# Nanobody mutants against a TusA family sulfurtransferase

The target is a sulfurtransferase TusA family protein from Actinomycetota.

Target sequence: MSPTETDPASSAGHPRPASPAPAADAATVTLLDNRATPCAVGLIRAARLMKTLAPGDVLEILSRDRFAPMEVPLWAETDGHVVELKEQVGTWPRVHWRFRIRHGQN

Starting nanobody (the binder), numbered sequentially along the chain: QVQLVETGGGLVQPGGSLKLSCAASGSISSLNILGWYRQAPGKQRELVATMLSNGRTYSEDSVKGRFTISRDNAKNTVYLQMNSLKPEDTAVYYCNALRFRGDPSFYWGQGTQVTVSS

In silico complex, binder last:
Amino acid sequence: MSPTETDPASSAGHPRPASPAPAADAATVTLLDNRATPCAVGLIRAARLMKTLAPGDVLEILSRDRFAPMEVPLWAETDGHVVELKEQVGTWPRVHWRFRIRHGQN
Amino acid sequence: QVQLVETGGGLVQPGGSLKLSCAASGSISSLNILGWYRQAPGKQRELVATMLSNGRTYSEDSVKGRFTISRDNAKNTVYLQMNSLKPEDTAVYYCNALRFRGDPSFYWGQGTQVTVSS
């Protein structure tokens, strides 16, 4: 998946050595901040926003909902998208989840 | 459109039990997430229990061990079994469902009143 370019370290956080290349330079990353939004509403917002994005674009989602690490990946795979990042951010007691979901070709 | 109708609410004494039902007008197997919410007087609507399409369930800590979400796909019905009821469980209970296929949507029922009082 990660075709080798001569400049693999362009992104701020280094990907793991086996990670795919950074998102293509033309790809758009859109932020959806769901940290104050219940999971059900947040998922619908994510699904609707994703339908307005182009294939290959990335939706970045932030959430504090305890269901998010199970439900966001399930939604993404159900709609044919790729989960490229799922991580917990911050330190107790102020933690949240961050996801990057790449738009699939639907 | 999916329509959700809750039944089974009523007046019950503390320590009692109720089983709520949520009948769907379409197949619940096509819905991605099913849930029960409640809204007490003067409070915001809060999640009570949820079930993912793969059958995994979750209940909020305040009801864990007392409330159980389940479903019967043949009857297109979602249930909430409520045991050991307390006055603080008094609320209107709403069924909720999410569908991601097609136009992403979520659906609410109109609610059923549960009152826990002597």

All structures here are models, and every effect on binding is predicted from them rather than measured.

## Mutant 1

Isoleucine in place of Leu52 and glycine in place of Ser53 (CDR2), with asparagine in place of Leu98 (CDR3), are predicted to weaken binding. Neither this mutant nor the starting nanobody docks convincingly, so contacts offer no explanation. The starting sequence remains the working design, on which new swaps are made.

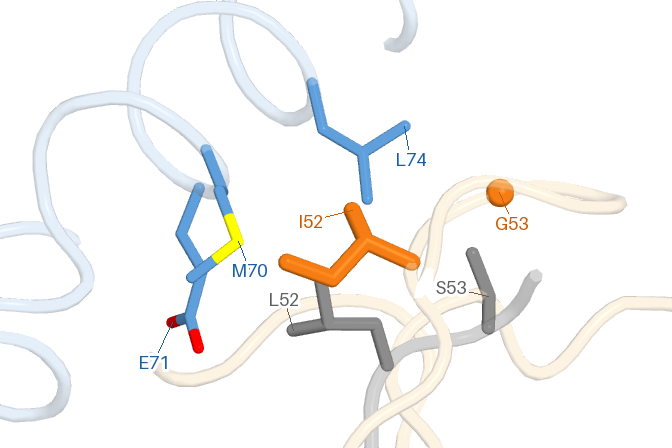
Isoleucine in place of Leu52 and glycine in place of Ser53 near target Met70, Glu71 and Leu74, with old side chains gray, new ones orange and target residues blue. Each close-up shows one of several predicted models, with close polar atoms joined by dashes; the description keeps to bonds found in a majority of the models.

## Mutant 2

With leucine in place of Ile33 (CDR1), isoleucine in place of Leu52 (CDR2) and threonine in place of Gly102 (CDR3), the nanobody underperforms in silico. The first two swaps change only side-chain branching, and the third restricts the backbone, but the docking is too uncertain to assign a cause.

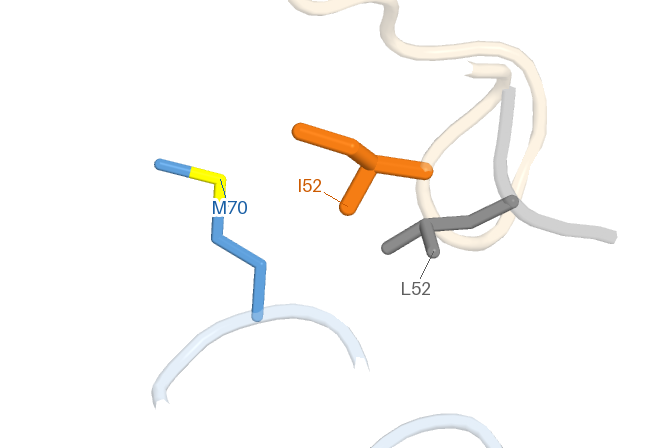
Isoleucine in place of Leu52 near target Met70, with the old binder overlaid on the new pose.

## Mutant 3

Serine in place of Leu52 (CDR2) and glutamate in place of Pro104 (CDR3) are predicted to impair binding. Both replace nonpolar side chains with polar ones, though no reliable pose shows whether that matters. They are discarded.

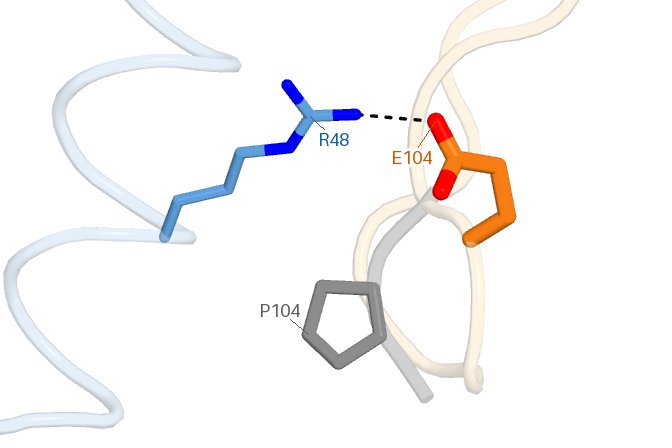
Glutamate in place of Pro104 near target Arg48, with the old binder overlaid on the new pose.

## Mutant 4

Leucine in place of Thr50 (CDR2), histidine in place of Phe100 and phenylalanine in place of Ser105 (both CDR3) give an expected weaker binder. Its position on the target is unresolved, leaving the loss unexplained.

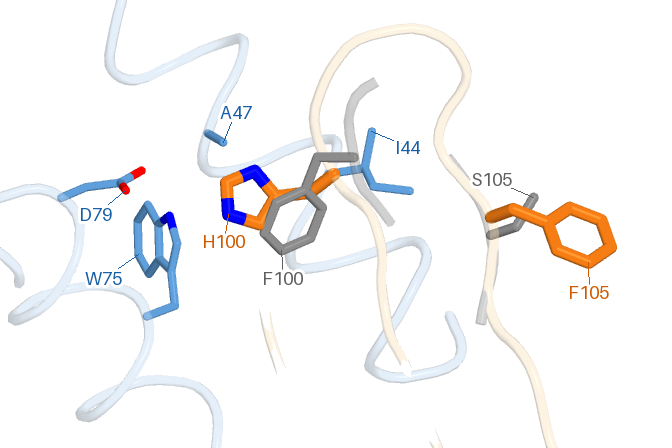
Histidine in place of Phe100 and phenylalanine in place of Ser105 near target Ile44, Ala47 and Trp75, with the old binder overlaid on the new pose.

## Mutant 5

This mutant carries serine in place of Asn32 (CDR1) and glycine in place of Pro104 (CDR3), and it underperforms in silico. Glycine may loosen a loop that proline stiffens, but there is no dependable interface to inspect. The starting sequence is retained.

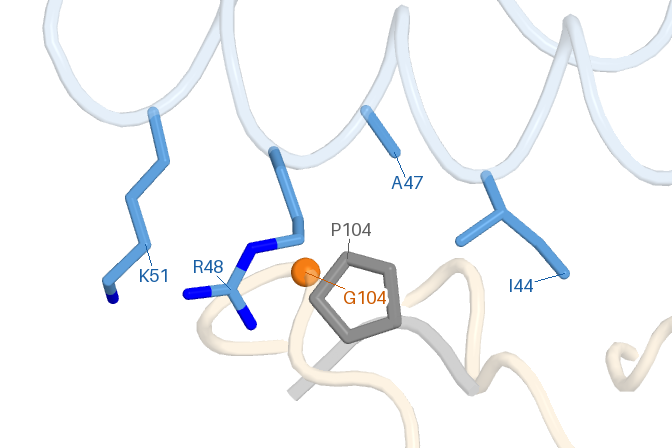
Glycine in place of Pro104 near target Ile44, Ala47, Arg48 and Lys51.

## Mutant 6

Leucine in place of Tyr58 (CDR2) and alanine in place of Phe106 (CDR3) are predicted to strengthen binding. A credible pose emerges, with Leu58 against the target's loop residue Phe67 and helical Met70, and Ala106 grazing target Ile44. Removing aromatic bulk may let the nanobody settle against these hydrophobic residues, although neither swap is isolated. This becomes the working design.

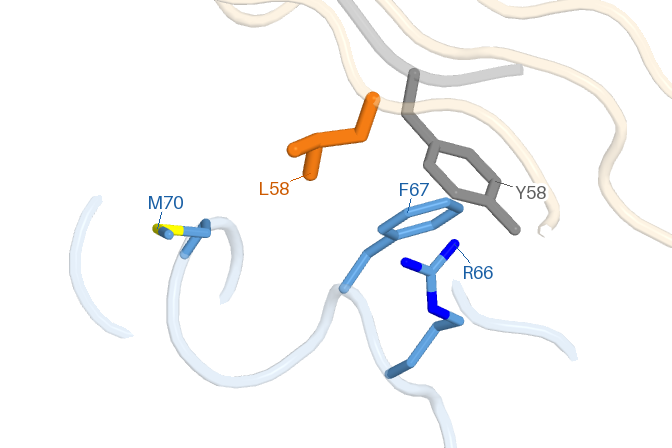
Leucine in place of Tyr58 near target Arg66, Phe67 and Met70.

## Mutant 7

Asparagine in place of Ser53 and isoleucine in place of Leu58, both in CDR2, are predicted to impair binding severely. In the working design, Ser53 only brushes target Leu74, while Leu58 rests on target Phe67 and Met70. The mutant has no reliable pose. Isoleucine branches next to the backbone and may fit that patch poorly, though asparagine could also contribute.

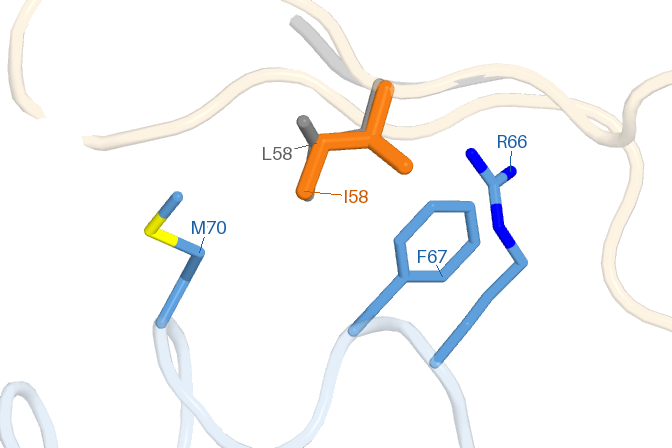
Isoleucine in place of Leu58 near target Arg66, Phe67 and Met70, with the mutant overlaid on the earlier pose.

## Mutant 8

A weaker binder is expected with histidine in place of Thr50 and phenylalanine in place of Leu58, both in CDR2. The original residues each lie against target Phe67, and the docking becomes uncertain once they are replaced. Two rings may crowd that spot, so the working design stands.

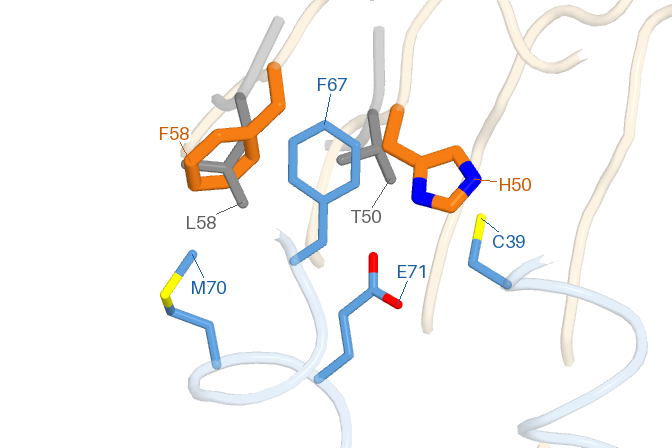
Histidine in place of Thr50 and phenylalanine in place of Leu58 near target Cys39, Phe67, Met70 and Glu71.

## Mutant 9

With leucine in place of Asn32 (CDR1) and methionine in place of Leu58 (CDR2), the mutant outperforms the working design in silico. Whereas Asn32 only skims target Thr78, Leu32 nestles against Leu74, Trp75 and Thr78 on a target helix. Met58 keeps the contacts with target Phe67 and Met70. The added hydrophobic packing at position 32 is a plausible, unisolated source of the gain. Both swaps are carried forward.

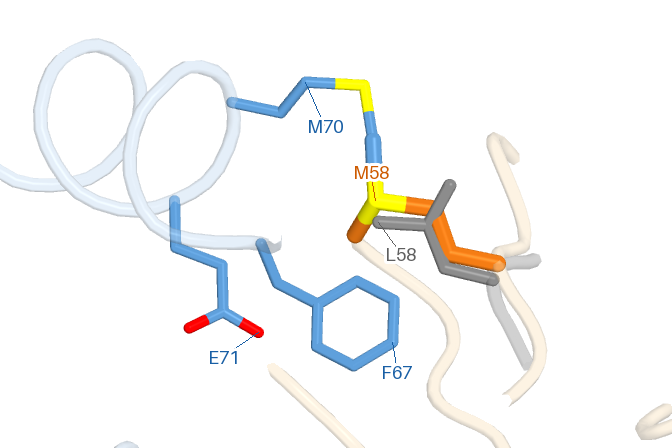
Methionine in place of Leu58 near target Phe67, Met70 and Glu71.

## Mutant 10

Lysine in place of Ile33 (CDR1) and isoleucine in place of Thr50 (CDR2) are predicted to weaken binding greatly. Lys33 retains the packing on target Glu71 and adds a salt bridge to it. Ile50 presses on Glu71 too, whereas threonine lightly touches it and target Phe67. The new charge pair may not repay the cost of burying charges beside a nonpolar side chain. Neither swap is kept.

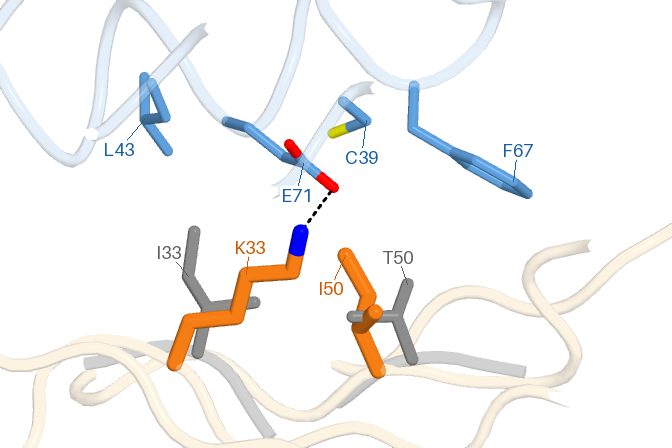
Lysine in place of Ile33 and isoleucine in place of Thr50 near target Leu43, Phe67 and Glu71.

## Mutant 11

The combination of aspartate in place of Leu32 (CDR1), alanine in place of Leu52 (CDR2) and glycine in place of Ser105 (CDR3) underperforms in silico. Asp32 keeps target Thr78 but loses Leu74 and Trp75, while Gly105 gives up a faint contact with target Arg48. Ala52 still reaches target Leu74, but both it and binder Arg56 lose Met70. Although binder Ile33 gains Leu74, thinner hydrophobic coverage of this helix probably explains the decline.

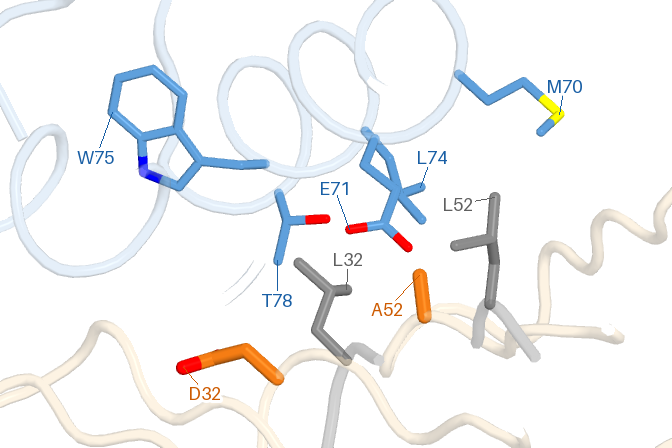
Aspartate in place of Leu32 and alanine in place of Leu52 near target Met70, Leu74, Trp75 and Thr78.

## Mutant 12

Phenylalanine in place of Leu31 (CDR1), asparagine in place of Ser53 and glutamate in place of Met58 (both CDR2) are predicted to improve binding. Position 31 makes no lasting contact before or after, and position 53 still only brushes target Leu74. Glu58 lies on target Phe67 and Met70 as methionine does, presumably through its methylene groups, and binder Thr50 sits more firmly against Phe67. These small differences do not clearly explain the gain. This is the new working design.

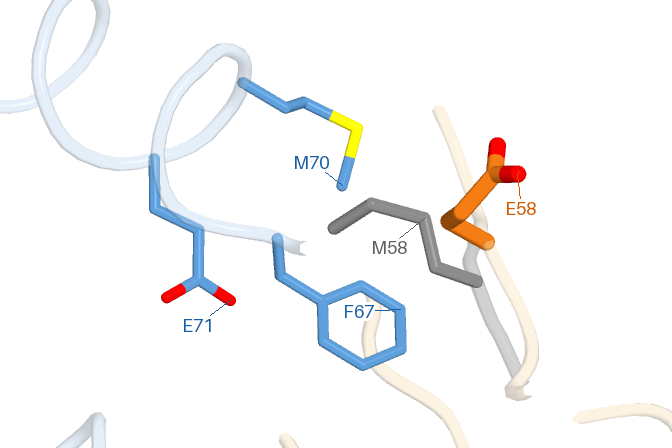
Glutamate in place of Met58 near target Phe67, Met70 and Glu71.

## Mutant 13

Glycine in place of Ile33 (CDR1) and asparagine in place of Glu58 (CDR2) yield what is expected to be a much weaker binder. No trustworthy pose remains. Glycine has no side chain to set against target Glu71, and the shorter asparagine may cover target Phe67 and Met70 less well.

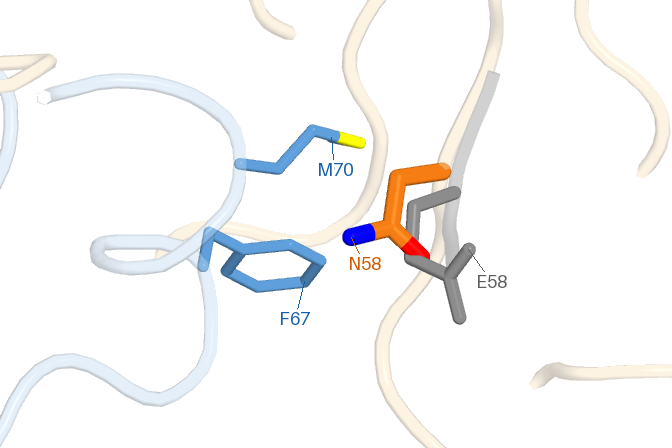
Asparagine in place of Glu58 near target Phe67 and Met70, with the mutant overlaid on the earlier pose.

## Mutant 14

Given isoleucine in place of Leu32 and valine in place of Ile33, both in CDR1, the nanobody underperforms by a wide margin in silico. Ile32 keeps target Leu74 and Thr78 but misses Trp75. Val33 only grazes target Leu43 and Glu71, where isoleucine packs on the latter. A new contact between binder Leu98 and target Leu43 does not compensate, suggesting that shape and reach matter here beyond hydrophobicity.

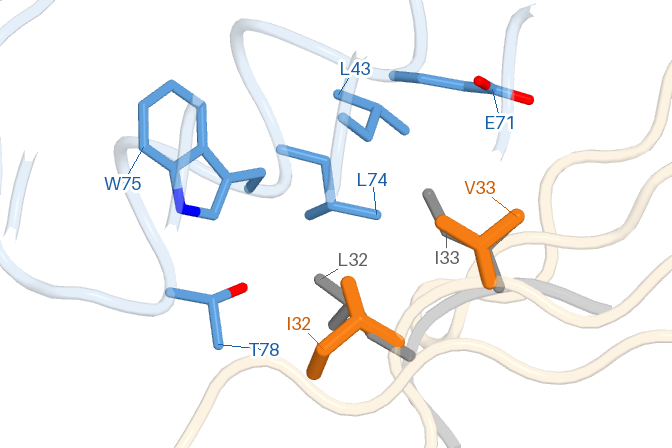
Isoleucine in place of Leu32 and valine in place of Ile33 near target Glu71, Leu74, Trp75 and Thr78.

## Mutant 15

In CDR3, lysine in place of Phe100 and glycine in place of Ala106 are predicted to impair binding sharply. The working design seats Phe100 among target Leu43, Ile44, Ala47 and Trp75, with Ala106 just reaching Ile44. The mutant no longer docks convincingly. A charge probably suits this hydrophobic site poorly, and glycine may also loosen the loop.

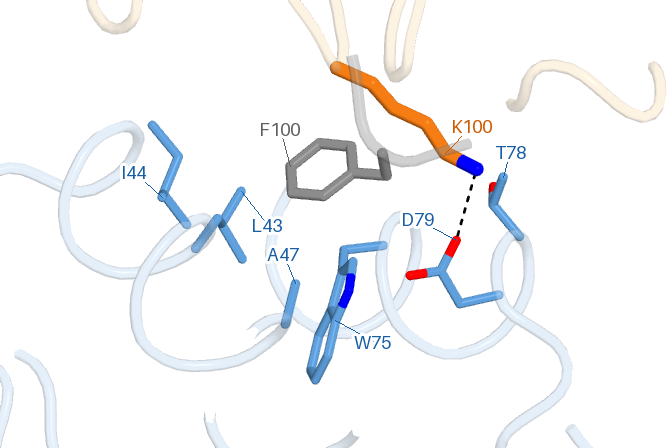
Lysine in place of Phe100 near target Leu43, Ile44, Ala47 and Trp75.

## Mutant 16

A large loss of binding is predicted for leucine in place of Phe100 and leucine in place of Ala106, both in CDR3. Leu100 keeps target Ile44 and Trp75 but loses Leu43 and Ala47, while Leu106 spreads over target Ala40, Val41 and Ile44. Binder Leu98 gains target Leu43, and the backbone of binder Gly102 hydrogen-bonds to target Lys51. However, binder Tyr37 loses its hydrogen bond to the target's Ala40 backbone, and binder Asp103 its salt bridge with target Arg48. The swaps may shift CDR3 into a less favorable fit.

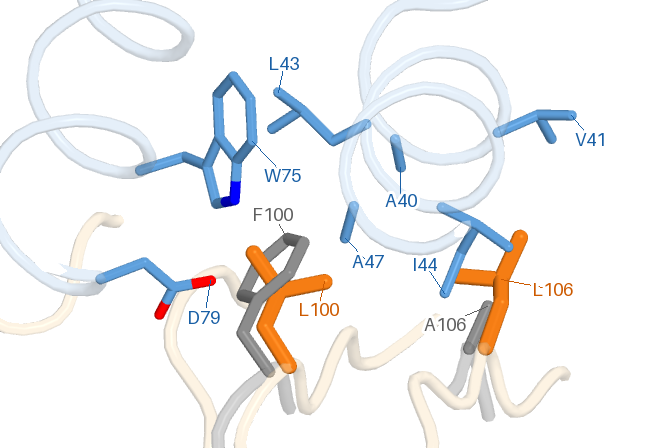
Leucine in place of both Phe100 and Ala106 near target Ala40, Val41, Ile44 and Trp75.

## Mutant 17

With glutamine in place of Arg56 (CDR2) and tyrosine in place of Phe100 (CDR3), a far weaker binder is expected. The docking becomes unreliable. Glutamine may be too short to reproduce arginine's packing on target Met70, or tyrosine's hydroxyl may be unwelcome in the site around target Trp75.

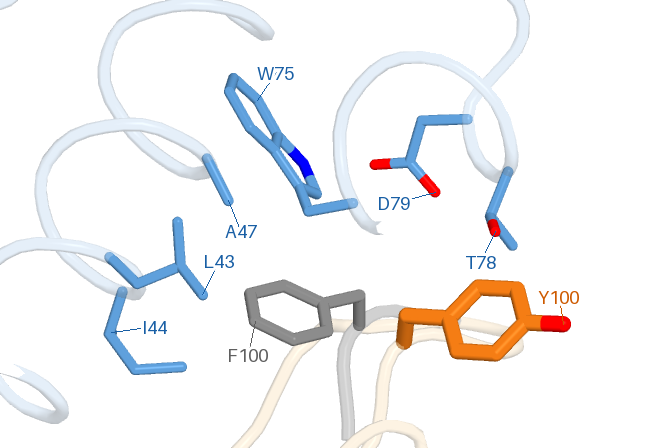
Tyrosine in place of Phe100 near target Leu43, Ile44, Ala47 and Trp75, with the mutant overlaid on the earlier pose.

## Mutant 18

Threonine in place of Leu32 (CDR1) and proline in place of Glu58 (CDR2) leave predicted binding essentially unchanged. Pro58 preserves the packing on target Phe67 and Met70, so a charge appears unnecessary there. Yet Thr32 keeps only target Leu74, and binder Leu52 loses target Met70. The contacts do not explain why these losses are tolerated. The working design is retained.

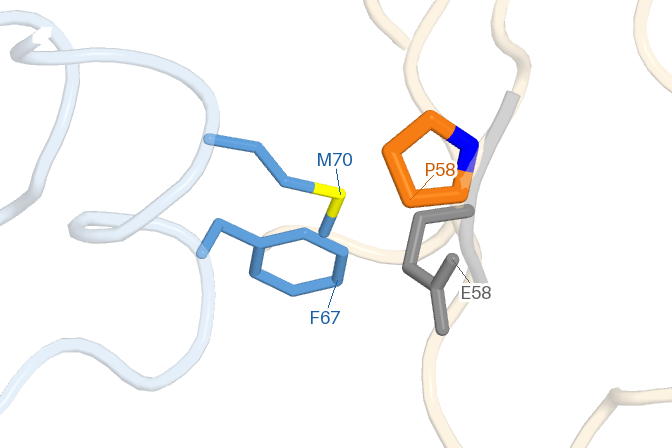
Proline in place of Glu58 near target Phe67 and Met70.

## Mutant 19

Leucine in place of Arg56 and valine in place of Glu58 (CDR2), with phenylalanine in place of Ala106 (CDR3), are predicted to weaken binding drastically. No credible pose survives. The CDR2 swaps shorten side chains that rest on target Met70, while the third restores the starting nanobody's ring beside target Ile44. Any of them could be responsible.

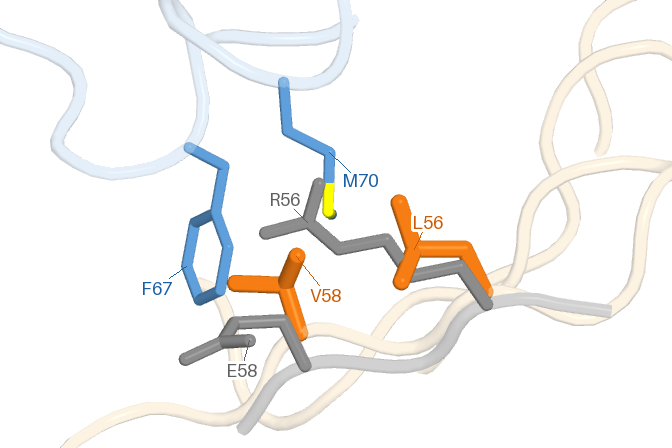
Leucine in place of Arg56 and valine in place of Glu58 near target Phe67 and Met70, with the mutant overlaid on the earlier pose.

## Final design and target preferences

Mutant 12 is the best design overall, differing from the start by Phe31, Leu32, Asn53, Glu58 and Ala106. It is expected to be a much stronger binder than the starting nanobody, although its modelled interface is only moderately certain.

Final sequence: QVQLVETGGGLVQPGGSLKLSCAASGSISSFLILGWYRQAPGKQRELVATMLNNGRTESEDSVKGRFTISRDNAKNTVYLQMNSLKPEDTAVYYCNALRFRGDPSAYWGQGTQVTVSS

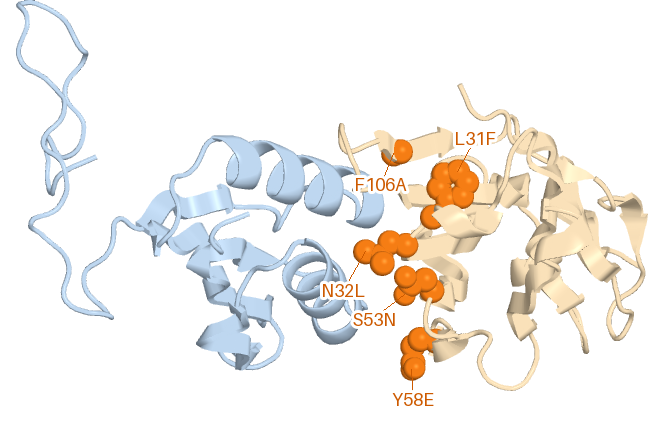
The final complex, with the target pale blue, the binder pale orange and side chains that differ from the start as orange spheres.

The predictions favor largely hydrophobic coverage of the target's helices and Phe67 loop. In CDR3, Phe100 fills the site formed by target Leu43, Ile44, Ala47 and Trp75. Binder Leu98 covers target Ala40 and Ile44, and Pro104 spans target Ile44, Ala47, Arg48 and Lys51. In CDR1 and CDR2, Leu32 meets target Leu74, Trp75 and Thr78, Ile33 meets Glu71, and Leu52 and Arg56 share Met70. Framework Leu47 rests on target Cys39 and Phe67, and framework Trp108 on Ala40.

Polar anchors complete the modelled interface: binder Tyr37 to the target's Ala40 backbone, Thr50 to Glu71, and both Asp103 and the Pro104 backbone to Arg48.

Because swaps always come in groups, individual preferences remain inferences. The predictions favor phenylalanine at binder position 100, isoleucine at 33, threonine at 50, arginine at 56 and alanine at 106. Leucine suits position 32, although threonine is tolerated alongside Pro58. Position 58 needs to lie on target Phe67 and Met70, as leucine, methionine, glutamate and proline all do. The predictions disfavor designs with aromatic, β-branched or asparagine side chains at 58, bulk at 106, or a lysine at 33 or 100.